Student: An exposed tryptophan, with a methionine beside it, marks a loop of our target, a YdhG-like domain-containing protein from Rhodobacterales. The binder is a nanobody, numbered sequentially along its chain.

The target sequence: MKFPFASQQVEEAYDLSDREAREGLLQLREMIFDTAQAQPDIGVIEETLRWGQPAYLTPETKAGSTIRLGVPKTARFALFVHCQSRLIPEYLAEYPMWDRVEGTRAVLFDHVAEIDPLRHGWLIEQALTYRLRKKKAGK

The starting nanobody: QVQLVESGGGLVQAGGSLRLSCAASGITVSISLMAWYRQDPGKQRALVARIPGGDITIYDDSVKGRFTISRDNAKNTVHLQMNSLKPEDTAVYYCNAYDFKTGQDYWGQGTQVTVSS

The predicted pose of the binder on its target:
């Protein structure tokens, strides 16, 4: 409701029989849009599908790296980042011993209460500003 | 090599208490992400309580105020103190450990908790 789905196809991807996963993914989705709204340099979020999963891009500014939300085999739900990025290693350095992760590609959740607006909000912000931050560090 | 052994389950009347224990070997409780899950008959295994780093605990809403997860680092053991038990708490309870070093989850065999009305 606060952030309408970009399409019926995206809305259908959130129509999960596992209610815990659905609620958790919707909370992470809201955090993505909230982060972008609070930081103009991120620009407009494009919501689409990648491999059947909701995906969040920054096409106008190219500020960020793609975030995906979905259900992995190893947990009830997950926040996915680009596996070749430094996002997961940098996240674990900042917030050690908090979360289960899958390699360099995902933070894993088994309960909505595991979502932390500070910790996971930080990761989302880092993802949505990833390329912007790399440009600034290079200068 | 990693072994998690649960104990302390059983039959208890509604309103009663049980204390579950999870003895760990091959993994160090104090530097691992420890949790209790339960599996209700006919349902998926669900998180009950978790101790992340810094000893900040997470509880499912249905058990908040009634259950307490804790660690005994000297004995390499995790506990779940279960008070004010209800029939809906009836389930198999599993100890879970996530090893930050390897990224691997480990599970115990489970212990049955049955709460009669």
């Amino acid at each position: 409701m606060k952030f309408p789905f970009a399409s019926q196809q995206v809305e259908e991807a959130y129509d999960l029989s596992d209610r815990e996963a659905r609620e958790g993914l919707l909370q992470l989705r809201e955090m993505i849009f909230d982060t972008a709204q609070a930081q103009p340099d991120i620009g407009v979020i494009e919501e689409t599908l990648r491999w059947g999963q909701p995906a969040y891009l920054t096409p106008e500014t190219k500020a960020g790296s793609t975030i995906r939300l979905g259900v992995p085999k190893t947990a009830r739900f997950a926040l996915f980042v680009h596996c070749q990025s430094r996002l997961i290693p940098e996240y674990l350095a900042e917030y050690p011993m908090w979360d289960r992760v899958e390699g360099t590609r995902a933070v894993l959740f088994d309960h909505v209460a595991e979502i932390d607006p500070l910790r996971h909000g930080w990761l989302i912000e880092q993802a949505l500003t990833y390329r912007l931050r790399k440009k600034k560090a290079g200068k | 090599q990693v072994q998690l052994v649960e104990s302390g389950g059983g039959l208890v009347q509604a309103g009663g208490s049980l204390r579950l224990s999870c003895a760990a070997s091959g993994i160090t409780v104090s530097i691992s992400l420890m949790a209790w899950y339960r599996q209700d008959p006919g349902k998926q295994r669900a998180l009950v309580a978790r101790i992340p780093g810094g000893d900040i605990t997470i509880y499912d809403d249905s058990v908040k105020g009634r259950f307490t997860i804790s660690r005994d680092n000297a004995k390499n053991t995790v506990h779940l103190q279960m008070n004010s038990l209800k029939p809906e708490d009836t389930a198999v309870y599993y100890c879970n450990a996530y090893d930050f070093k390897t990224g691997q989850d480990y599970w115990g065999q489970g212990t049955q908790v049955t709460v009669s009305s």

How do they fit together?

Tutor: The structures and binding outcomes here are all computer predictions, with nothing measured. The nanobody's three CDR loops gather around the target's Met97 and Trp98 and the strand carrying Arg100 and Val101. Its framework and CDR2 also cover the target's Asp110, His111, Ala113 and Glu114.

Student: What does L33F+R50F, in CDR1 and CDR2, do?

Tutor: It is predicted to impair binding greatly, so the starting nanobody remains the working design. Binder Leu33 rests against target Arg100, while binder Arg50, though near that like charge, forms a salt bridge with target Glu114. The variant has no reliable placement from which to read new contacts. Phenylalanine cannot keep the bridge, and the rings may crowd the site, but either mutation could be responsible.

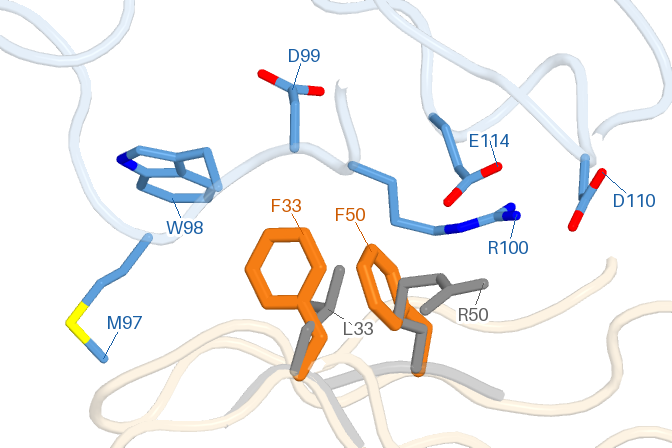
L33F+R50F is overlaid on the earlier pose near target Arg100 and Glu114, with old side chains gray, new ones orange and target residues blue. The close-ups each come from a single predicted structure, whose polar contacts are dashed; the discussion ignores those that don't recur across predictions.

Student: And I58E+Y59G, in CDR2?

Tutor: Predicted binding is severely impaired, and the pair is dropped. Binder Ile58 lies against Ala113 and Glu114 on a target helix, whereas binder Tyr59 has no consistent partner. How the variant docks is uncertain. A glutamate might repel target Glu114, and glycine might loosen the binder's backbone.

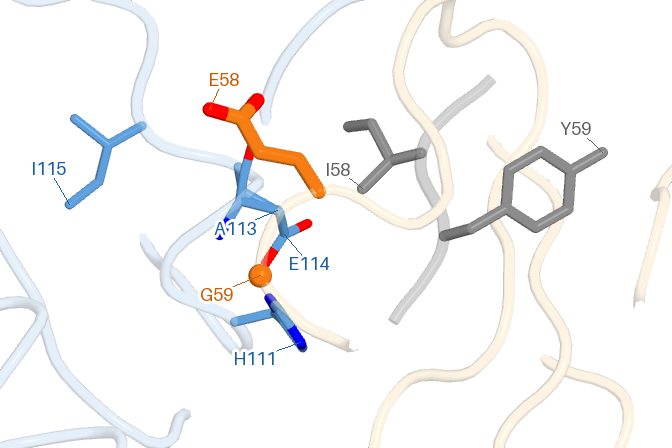
I58E+Y59G is overlaid on the earlier pose beside target His111, Ala113 and Glu114.

Student: What about Y98R+F100I, in CDR3?

Tutor: This is also predicted to impair binding greatly. In the working design, Tyr98 lies against target Arg100 and hydrogen bonds to the backbone of target Val101, while binder Phe100 touches target Met97. The variant finds no convincing fit. Plausibly its arginine repels Arg100, and isoleucine covers the methionine less well than a ring.

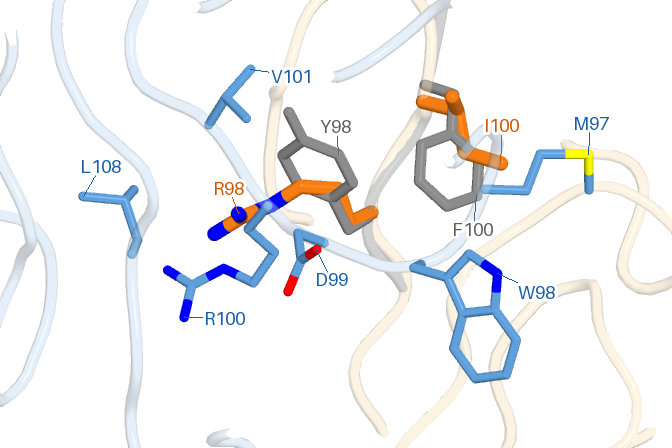
Y98R+F100I is overlaid on the earlier pose near target Met97, Arg100 and Val101.

Student: How does S32R, in CDR1, fare?

Tutor: On its own it is predicted to impair binding sharply, so serine stays. Binder Ser32 only grazes target Met97, and the arginine makes no lasting contact. The contacts do not explain so large a loss.

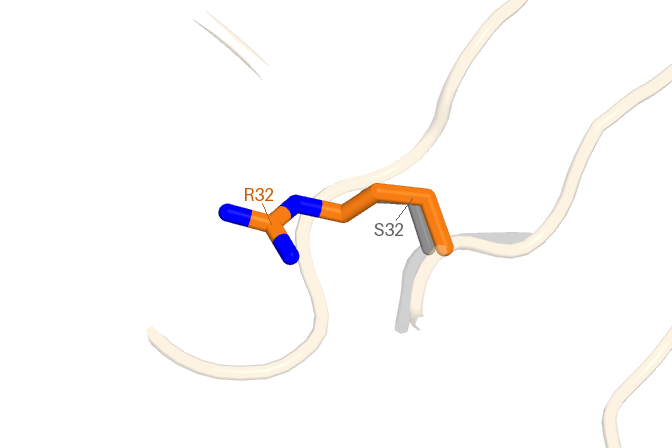
S32R is shown with no target residue near enough to draw.

Student: What happens with Y59H+Y98H, across CDR2 and CDR3?

Tutor: Binding is predicted to be much impaired, and both tyrosines stay. The variant cannot be placed with confidence. Of the two binder residues, only Tyr98 engages the target, so the shorter histidine may fail to reproduce its contacts with Arg100 and Val101.

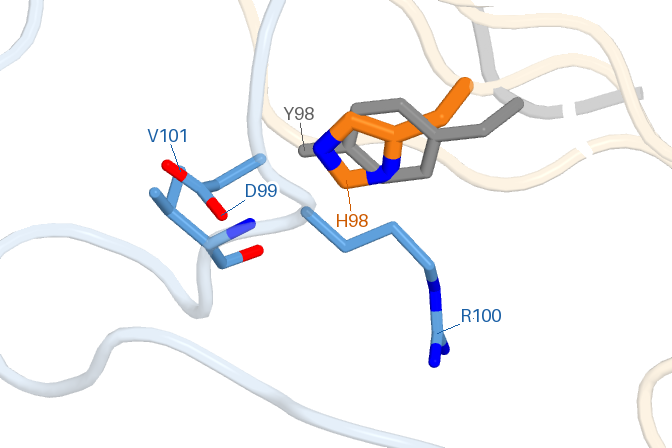
Y98H is shown with target Asp99, Arg100 and Val101.

Student: And I56V, in CDR2?

Tutor: It is predicted to improve binding and joins the working design. Valine sits against target Trp98 as isoleucine does, and binder Gln44, in the framework, gains a hydrogen bond to target Arg76. Perhaps the smaller side chain lets the nanobody settle differently while keeping nonpolar contact with the ring.

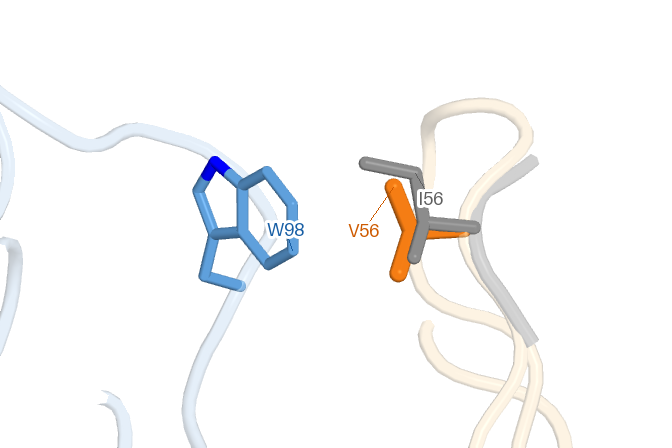
I56V is shown with target Trp98.

Student: What does Y98R+D105E do in CDR3?

Tutor: It is predicted to impair binding heavily and is discarded. It alters both binder Tyr98, which leans on target Arg100, and binder Asp105, which forms a salt bridge with it. No trustworthy arrangement emerges. Glutamate keeps the charge with a longer reach, and the new arginine may compete for it or repel Arg100.

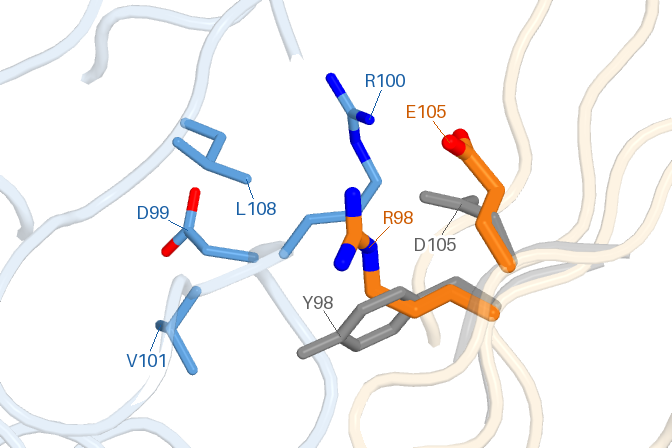
Y98R+D105E is overlaid on the earlier pose near target Arg100 and Val101.

Student: How about P52N+G103Q, in CDR2 and CDR3?

Tutor: Predicted binding improves, and the working design takes both mutations. Binder Gly103 has no stable contact, but glutamine reaches target Val101 and hydrogen bonds to the backbone of the target's own Gly103. Binder Pro52 rests on target Trp98, whereas asparagine only brushes Met97 and Trp98. Binder Gly53 also loses its backbone hydrogen bond with target Met97, and binder Leu33 a contact with target Asp99. The glutamine may outweigh these losses, though no variant isolates it.

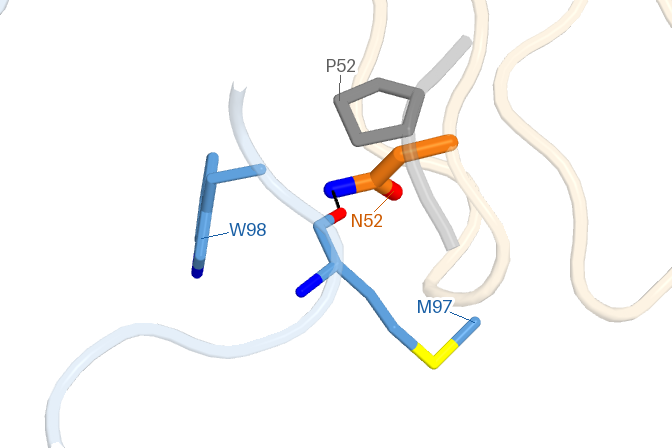
P52N is shown with target Met97 and Trp98.

Student: What comes of Y98T+D105Y, in CDR3?

Tutor: The pair is predicted to impair binding greatly and is not kept. Both new residues touch target Arg100, and binder Tyr105 takes over the hydrogen bond to target Val101. But the Asp105 salt bridge is gone, binder Leu33 leaves Arg100, and binder Gln103 loses its hydrogen bond. Binder Arg50 gains a hydrogen bond to the target's Trp98 backbone and packing against Glu114, while trading the nearby positive charge of Arg100 for that of Arg119. This suggests that a relocated tyrosine cannot replace a ring and an acid acting together.

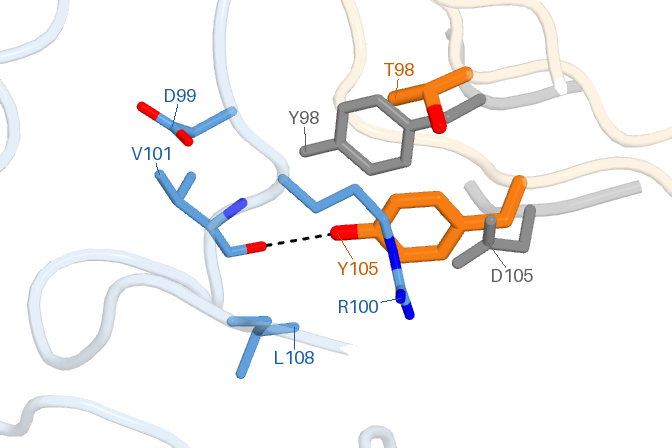
Y98T+D105Y is shown with target Asp99, Arg100 and Val101.

Student: And I58D+Y98W, in CDR2 and CDR3?

Tutor: Predicted binding is strongly impaired, so the working design stands. Binder Asp58 lacks isoleucine's contacts with target Ala113 and Glu114 and merely skims Arg119. Binder Trp98 still meets target Arg100, but without the hydrogen bond to Val101. Binder Arg50 shifts as in the previous variant, and Leu33 again loses target Arg100. An acid near Glu114, the missing tyrosine hydroxyl, or both could be the cause.

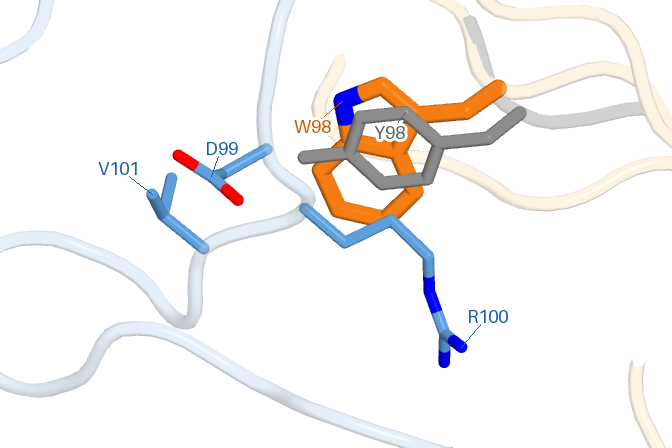
Y98W is shown with target Asp99, Arg100 and Val101.

Student: What about Y59M+Y98D, in the same loops?

Tutor: It is predicted to impair binding severely and is set aside. Binder Tyr59 now lightly touches target His111 and Ala113, while Tyr98 holds Arg100 and Val101. The variant's position is unresolved. Aspartate might attract Arg100, but it probably cannot match tyrosine's flat face or its reach to the backbone.

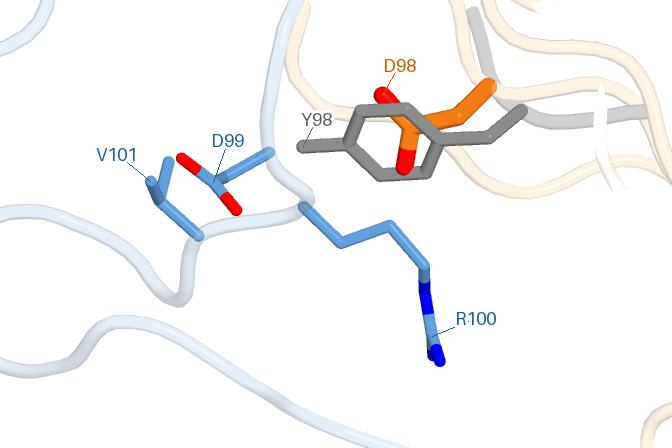
Y98D is shown with target Asp99, Arg100 and Val101.

Student: How does S30W+R50Y, in CDR1 and CDR2, turn out?

Tutor: Binding is predicted to be greatly impaired, and neither mutation is kept. Binder position 30 only grazes target Met97 with either side chain. Binder Tyr50 touches target Glu114 but cannot form the salt bridge, binder Leu47 loses Glu114, and binder Leu33 loses Arg100. As with R50F, the bridge may be worth more than relief from a nearby like charge, although both mutations come with a partner.

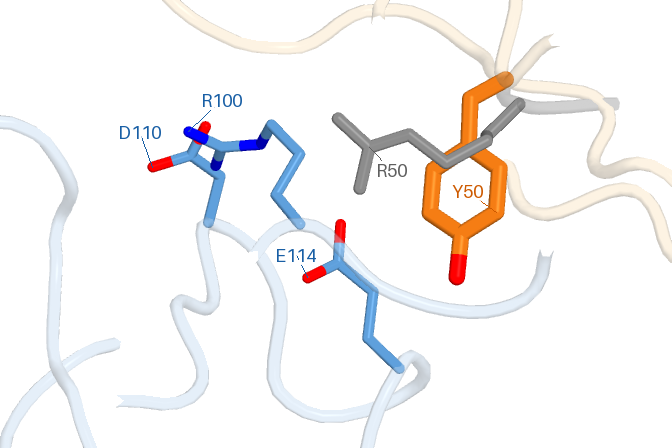
R50Y is shown with target Arg100, Asp110 and Glu114.

Student: What does G53P+G54Y do in CDR2?

Tutor: It is predicted to improve binding, and this variant becomes the working design. The glycines offer the target almost nothing. Binder Pro53 now presses on target Met97, while binder Tyr54 covers Met97 and Trp98 and hydrogen bonds to the backbone of Pro96. Binder Ile31 gives up its contact with Met97. Burying this nonpolar patch probably helps, and proline may stiffen the loop, but the credit belongs to the pair.

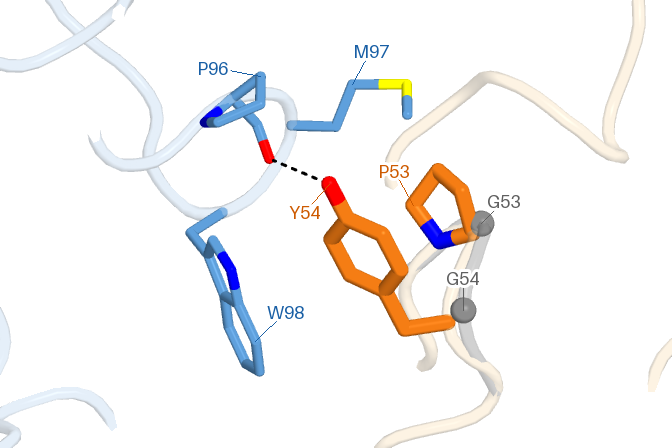
G53P+G54Y is shown with target Pro96, Met97 and Trp98.

Student: And I58V, in CDR2?

Tutor: Predicted binding is essentially unchanged, so isoleucine stays. Valine keeps the contact with target Ala113 and loses that with Glu114. A smaller nonpolar side chain seems sufficient here.

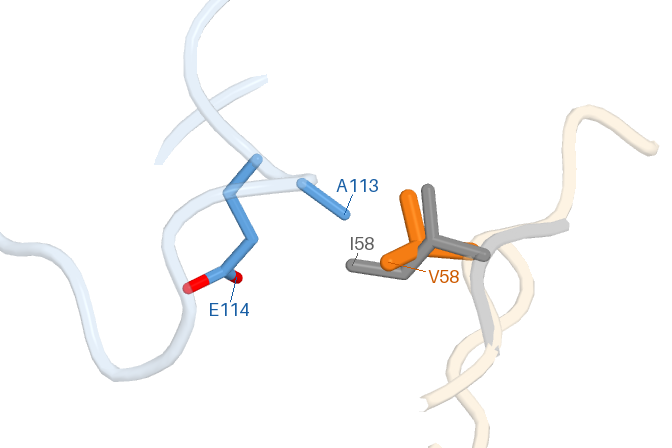
I58V is shown with target Ala113 and Glu114.

Student: What about its neighbour, Y59A?

Tutor: It leaves predicted binding about the same and is not adopted. Binder Tyr59's faint touch on target His111 disappears, and binder Asp60 comes near the like charge of target Glu20. Since the ring seems dispensable, the earlier losses involving position 59 may owe more to the accompanying mutations.

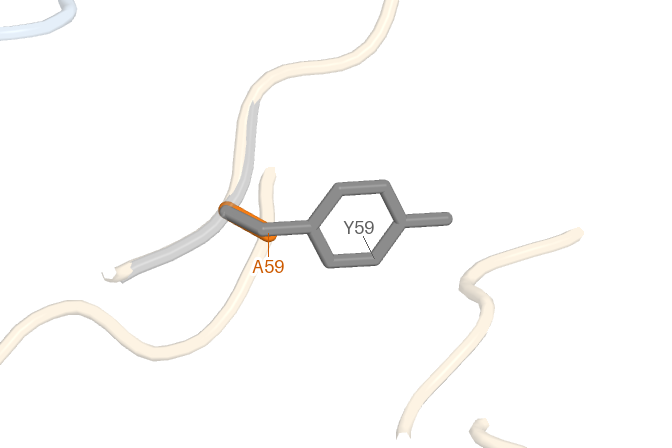
Y59A is shown with no target residue near enough to draw.

Student: Which design is best overall?

Tutor: The one carrying P52N+G53P+G54Y+I56V+G103Q. It is predicted to bind far better than the start, with a confidently modelled interface.

Its sequence: QVQLVESGGGLVQAGGSLRLSCAASGITVSISLMAWYRQDPGKQRALVARINPYDVTIYDDSVKGRFTISRDNAKNTVHLQMNSLKPEDTAVYYCNAYDFKTQQDYWGQGTQVTVSS

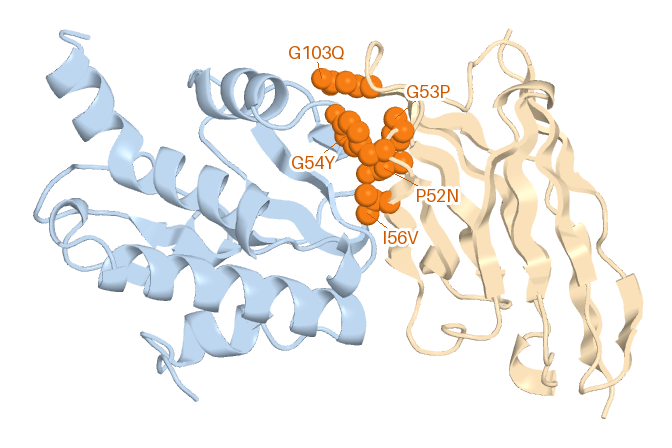
The whole complex shows the target in pale blue and the binder in pale orange, with side chains that differ from the start as orange spheres.

Student: So what does this target want from a binder?

Tutor: The predictions favor nonpolar cover over target Met97 and Trp98, supplied by binder Pro53, Tyr54, Val56 and Phe100. Around target Arg100 they favor binder Leu33, Tyr98 and the acidic Asp105. They also favor polar groups that reach the target's backbone, as on binder Tyr54, Tyr98 and Gln103.

At the target's Ala113 and Glu114, the preference is for arginine at binder position 50 and isoleucine or valine at 58. The framework contributes too: Tyr37 meets target Asp110, Leu47 and Asp60 meet His111, and Gln44 meets Arg76.

The predictions argue against arginine at binder position 32. They also discourage aromatics at 50, acids at 58 and replacing Tyr98 or Asp105, though those warnings rest on paired mutations.